# Designing a nanobody against a DUF4180 domain-containing protein

The target is a DUF4180 domain-containing protein.

Target sequence: MIIIEGKAGKSRVLQDIINNQMRNRSVVVFDSVGIRGLRVPDGVQHFMLDGASVEEVVEEFMNNAFQFYEIDWIVFSVNADIMSFDLGIFKNLDRRYNHNFIITVQNNALDEVNVYYA

Starting nanobody, numbered sequentially along its chain: QVQLVESGGALVQPGGSLRLSCAASGFTGIDLSNRWYRQAPGKEREWVATIYSSNGNIAYEDSVKGRFTISRDDARNTVYLQMNSLKPEDTAVYYCAKLELSYSQGTVSYSWGQGTQVTVSS

In silico complex, binder last:
């Protein structure tokens, strides 16, 4: 999975990746942060989490509540700091989508956005 | 927008049984799962049981396995929790919850009922 972490600017990096690298791809974004103005091209779906946790959405996927076999990429925008959030909850879902999986997560120790594979 | 109303909570002796109901109305999205939680005084709310809408899979917390049964009546938009062999440790406010997905609103929403009191005491 791709990790986008930092104090600020993560949504801009995510927007650039969606626009430039996922053109003509089917993408689903689960947003627990409330990213305003995320521009989603055709084939991208953006769901705001309203009272639901990221963990609960992952559980629904793992119990086949969704049939997203035609989705090329899954994105979770996590409203938590990396020091206090277990990224391990995504392990099985990341494998199911052949590592076509992006996480944005807060890291208050980083002034610059860091992007890496995990 | 979804309204969940629990009923069936009561005072019961140890070893007794109760059936809780959770009636849903105002439903506008795709039903993903229905869940029961409970909260004893001074404790955190804890998960009890889940039923998934797409495949009917069911999961229970270990301490209630074999005693509690979650079920759903789609025609009545109602979820049940059958509680058998009740113990004093089962004393809590029981809450139902519903997870739904709305394409039209662009949301994944988690809604809670008001709770119903279950007291197991001799």

Nothing here has been tested at the bench; all structures and effects on binding are computed predictions.

## CDR2 and CDR3 along the target's loop and strand

The first variant combines N55T and L101H. The binder's N55, in CDR2, hydrogen-bonds to the backbone of target N63, while L101, in CDR3, rests against target F47 and F66. Should we expect these mutations to leave binding intact, or change it?

The prediction is a change, much for the worse, so the starting design remains the current lead. The variant has no reliable modelled placement on the target. A polar histidine may suit the phenylalanines poorly, but either mutation could be responsible.

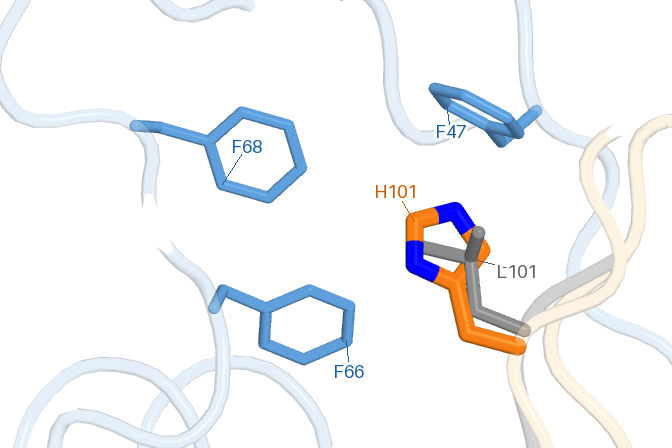
L101H near target F47, F66 and F68, with the old side chain in gray, the new one in orange and target residues in blue. The close-ups each come from a single predicted structure, whose polar contacts are dashed; some don't hold up in repeat predictions, and the text doesn't count them.

In CDR2, S54 hydrogen-bonds to the backbone of target N64 and touches A65 in the same loop. Would the nanobody bind better or worse after S54L?

Neither: predicted binding is similar, and the lead keeps serine. The leucine lies against target N64, and its backbone and that of binder N55 hydrogen-bond to that residue. These contacts may make up for the ones serine provides.

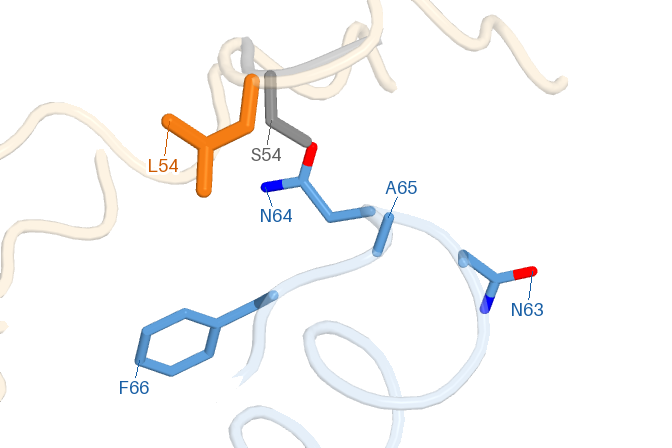
S54L beside target N63, N64, A65 and F66.

Consider S102A, at a CDR3 serine that only grazes target F47. Does it raise, lower or preserve binding?

It lowers predicted binding, so serine stays. The alanine has no lasting contact with the target, and so small a change in contacts does not explain the loss.

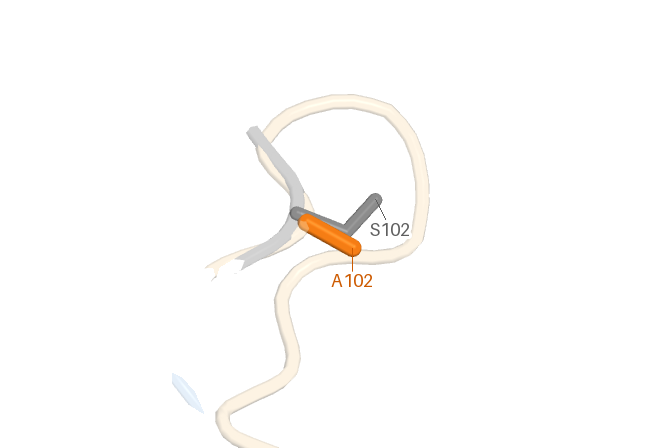
S102A, with no target residue near enough to be shown.

Further along CDR3, G106 pairs its backbone with that of M48, in a target strand. Would you keep the G106S variant or drop it?

Either way, expected binding hardly shifts, and the lead retains glycine. Serine makes the same backbone hydrogen bond, although binder S54 loses touch with target A65, and binder L101 with target F66. The pairing apparently does not require glycine's flexibility.

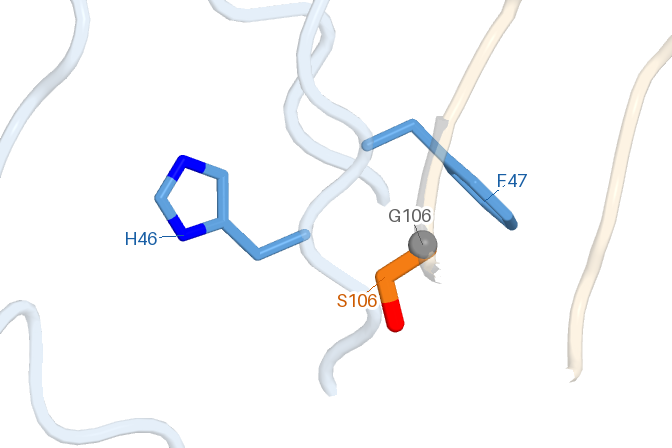
G106S alongside target H46 and F47.

## The acidic helix and the CDR3 strand

The next variant carries R35K and S109K. In CDR1, R35 forms salt bridges with E59 and E60 on the target helix, while S109 in CDR3 lies against target D50. Should we expect binding to change?

It is predicted to stay about the same, and neither mutation is carried forward. K35 bridges only to target E59, and K109 still touches D50. Binder L32 gains contact with target A65, and binder Y52 now touches and hydrogen-bonds to target E59. Lysine preserves the positive charge at position 35, which makes this a mild substitution but does not show that the charge is needed.

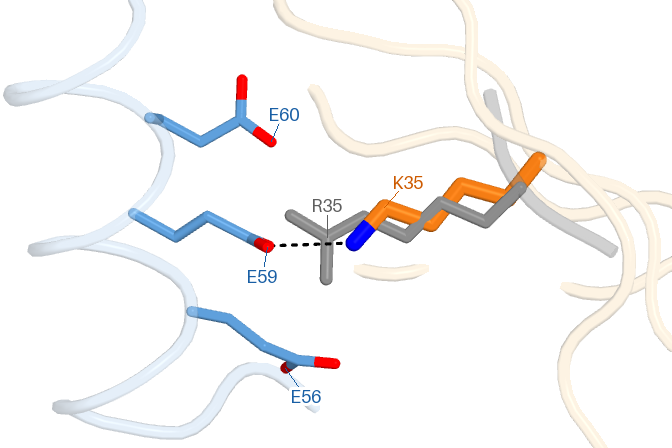
R35K with target E56, E59 and E60.

The binder's V108 nestles against F30, F47 and L49 on the target's strands, while its backbone hydrogen-bonds to those of M48 and D50. Would binding be better or worse after V108W?

Far worse, according to the prediction, and valine stays. No dependable bound arrangement emerges. Valine is compact and favors an extended backbone, whereas tryptophan probably cannot fit here while the backbones stay close enough to pair.

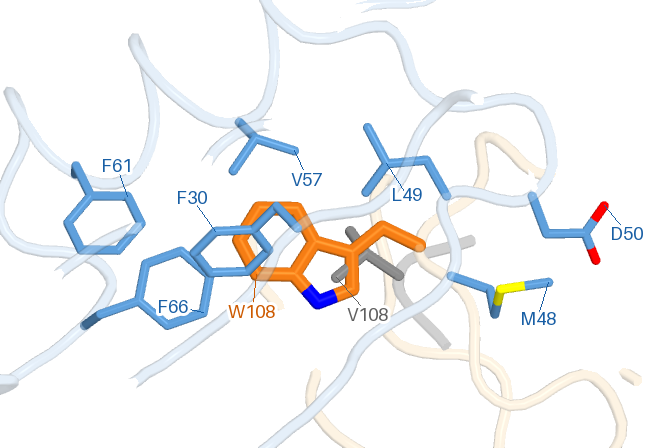
V108W overlaid on the earlier design's pose, among target F30, M48, L49, D50, V57, F61 and F66.

Now consider L32P together with V108K. In CDR1, L32 touches target E60 and F66, and V108 has the hydrophobic contacts and backbone pairing just described. Does this combination raise, lower or preserve binding?

It sharply lowers predicted binding and is set aside, with the nanobody's position left uncertain. Lysine would bring a charge into a nonpolar patch, and proline could distort CDR1, but their effects cannot be separated here.

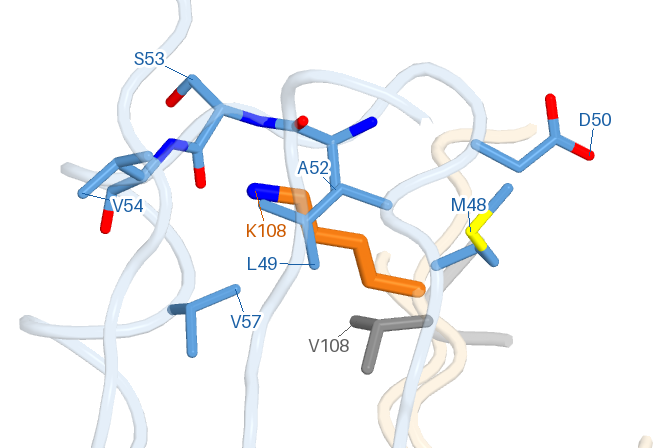
V108K placed on the earlier design's pose, near target M48, L49, D50, A52, S53, V54 and V57.

Back in CDR1, S33 hydrogen-bonds to target E60. Would you keep an S33N variant or drop it?

Either choice gives similar predicted binding, and the lead stays as it is. Asparagine keeps the hydrogen bond and also rests against E60. Binder R35 loses its salt bridge to that glutamate, while binder Y52 gains packing and a hydrogen bond with target E59. The gains and losses may roughly cancel.

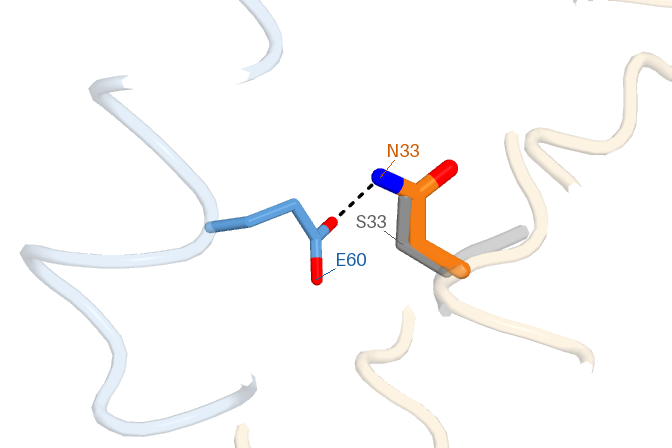
S33N next to target E60.

R35H replaces the arginine that forms salt bridges with target E59 and E60. Should we expect it to leave binding intact, or change it?

Modelled binding is left essentially intact, though the lead keeps arginine. Histidine, shorter and mostly uncharged, makes no persistent contact with the target. Together with the lysine variant, this suggests that these salt bridges add little overall, perhaps because water solvates the charges about as well.

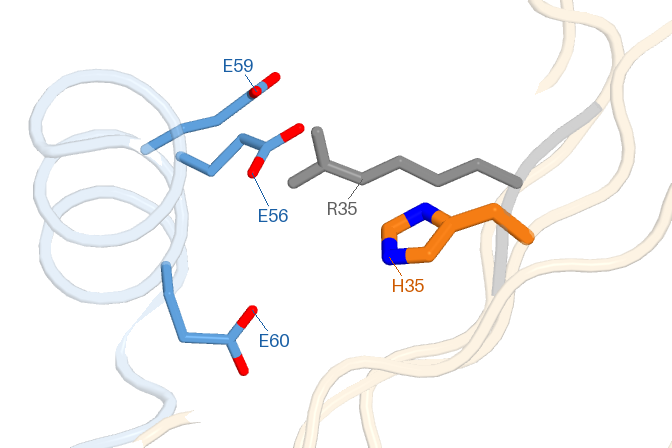
R35H with target E56, E59 and E60.

Near the start of CDR3, L99 leans against target E60. Would the nanobody bind better or worse after L99R?

Much worse, the prediction says, so leucine remains. The variant settles into no trustworthy pose. An arginine near a glutamate can look attractive, but a salt bridge needs room and suitable geometry. This site may instead call for leucine's particular nonpolar shape.

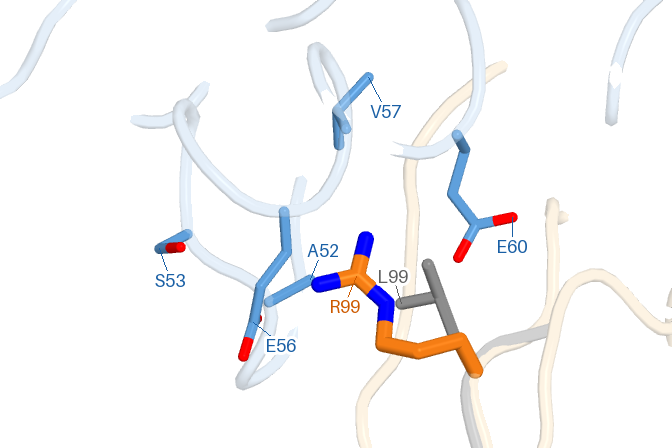
L99R superimposed on the earlier design's pose, with target A52, S53, E56, V57 and E60.

## Between the helix and the phenylalanines

Consider Y52W with L101I. In CDR2, Y52 lies against target E60 and N63 and hydrogen-bonds to N63, while L101 in CDR3 touches target F47 and F66. Does the pair raise, lower or preserve binding?

It raises predicted binding, and this variant becomes the current lead. W52 rests on target E59 and N63 and hydrogen-bonds to E60. I101 keeps the contacts with target F47 and F66 and also reaches F68. Tryptophan's broad ring and NH group may suit the helix, and isoleucine's branching may fit the aromatic cluster better, but neither mutation can be credited alone.

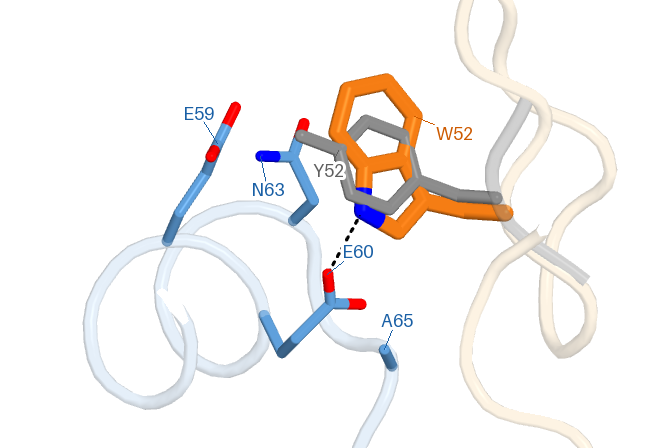
Y52W beside target E59, E60, N63 and A65.

On this new lead, S102W and V108W are made together. Binder S102 only brushes target F47, whereas V108 sits against target F30, F47 and L49 and pairs with the backbone of M48 and D50. Would you keep this variant or drop it?

Drop it: computed binding suffers badly, and no convincing complex is found. V108W has already done similar harm alone, so crowding at position 108 is a plausible cause. The effect of S102W itself remains unknown.

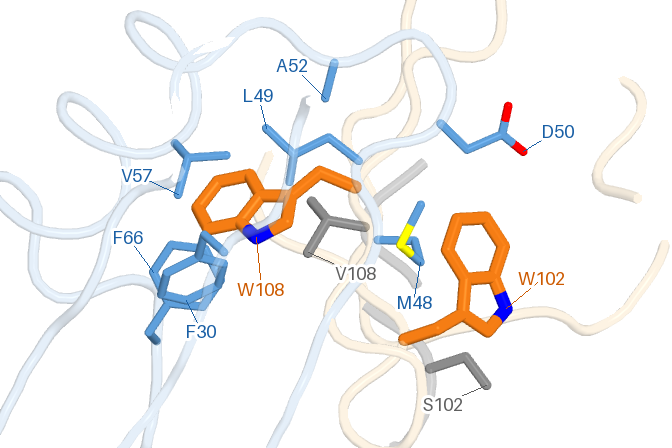
V108W and S102W overlaid on the earlier design's pose, with target F30, M48, L49, D50, A52, V57 and F66.

In the current lead, L32 of CDR1 touches target F66. Should we expect L32Y to leave binding intact, or change it?

Predicted binding changes for the better, and L32Y joins Y52W and L101I in the lead. Tyrosine covers target A65 as well as F66. Elsewhere, the backbone of binder S33 hydrogen-bonds to target E60, while target E56 gains packing from binder R35 and a hydrogen bond from framework residue Y37. Binder Y110 loses its backbone bond to target D50. The larger ring may fill out the contact with the loop and seat the nanobody more favorably on the helix.

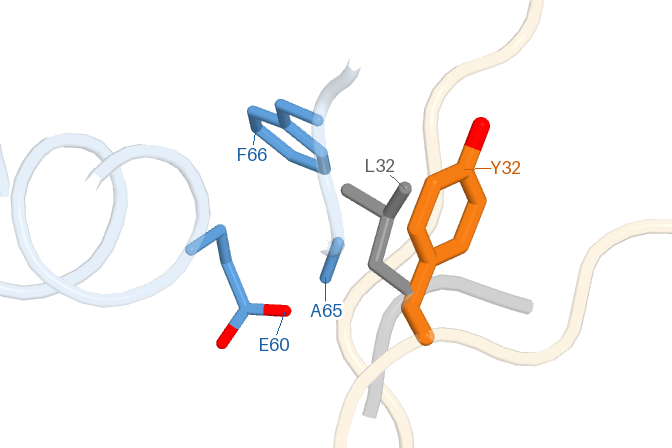
L32Y near target E60, A65 and F66.

## Along CDR3 and the edge of CDR1

Binder L99 now contacts target E56, E60 and F66, and binder Y103 lies against target F47. Would binding be better or worse after L99F and Y103I together?

It is predicted to be far worse, and both mutations are dropped. There is no reliable pose from which to read new contacts. Phenylalanine may be too bulky at position 99, or isoleucine may be a poor substitute for the aromatic ring beside F47, or both.

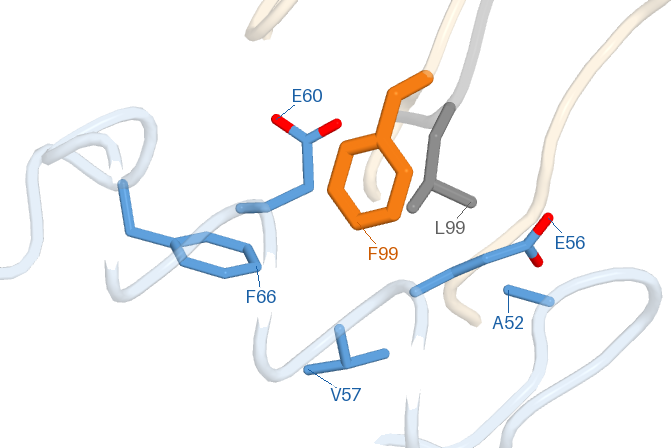
L99F among target A52, E56, V57, E60 and F66.

Consider I30V, which shortens a CDR1 residue that has no sustained contact with the target. Does it raise, lower or preserve binding?

It preserves predicted binding, and the lead keeps isoleucine. Valine makes no regular contact either, so this conservative change probably leaves the interface undisturbed.

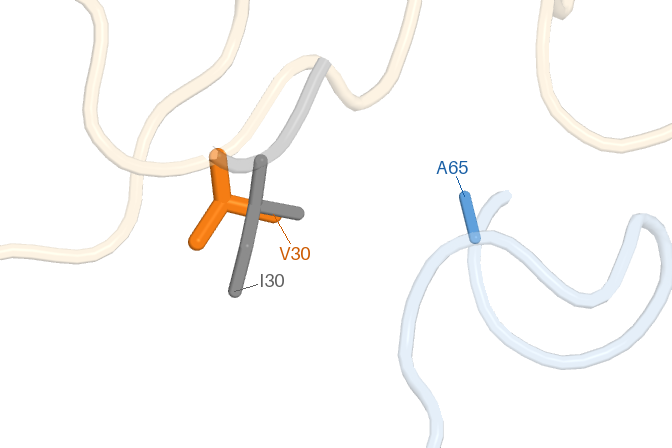
I30V with target A65.

Another variant pairs L99V with G106K. The leucine touches target E56, E60 and F66, and the glycine hydrogen-bonds to target M48, backbone to backbone. Would you keep it or drop it?

Drop it, because expected binding falls steeply. V99 reaches only target E60, while K106 keeps the backbone bond and touches target F47. The S33, R35 and Y37 contacts that came with L32Y disappear, although binder S54 and Y110 regain hydrogen bonds to the backbones of target N64 and D50, respectively. Valine may be too short to support the packing against the helix, but a cost from lysine cannot be excluded.

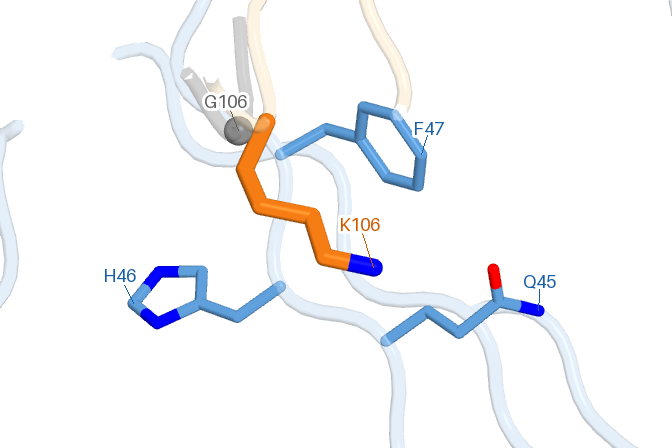
G106K alongside target Q45, H46 and F47.

## The whole interface

The best design in the series carries L32Y, Y52W and L101I. It is predicted to bind far better than the starting nanobody, with moderate confidence in the modelled interface.

Its sequence is: QVQLVESGGALVQPGGSLRLSCAASGFTGIDYSNRWYRQAPGKEREWVATIWSSNGNIAYEDSVKGRFTISRDDARNTVYLQMNSLKPEDTAVYYCAKLEISYSQGTVSYSWGQGTQVTVSS

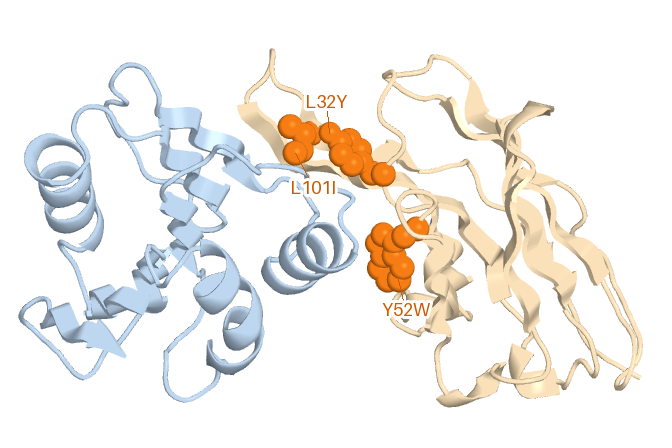
The final complex, with the target in pale blue, the binder in pale orange and the side chains changed by L32Y, Y52W and L101I as orange spheres.

The predictions favor a binder whose CDR3 pairs with the target backbone at M48 and D50 and presents well-fitted hydrophobic side chains. That means a compact valine at binder position 108 against target F30, F47, L49 and F66, and leucine at 99 between the helix and F66. Isoleucine at 101 and tyrosine at 103 extend the contact with the target's phenylalanines.

Along the target's helix and the loop after it, the predictions favor aromatic residues: tyrosine at binder position 32 and tryptophan at 52, the latter assessed only together with I101. Charge matching seems less important, since the salt bridges from binder position 35 can be lost with little predicted effect. Binder positions 30, 33, 54 and 109 tolerate the substitutions tried, and 106 accepts serine.

The predictions argue against tryptophan at binder position 108, arginine at 99 and alanine at 102, where serine is preferred for reasons the contacts do not reveal. Lysine at 108, valine or phenylalanine at 99, histidine at 101 and proline at 32 also deserve caution, as do the mutations made alongside them, though the evidence there comes from paired changes.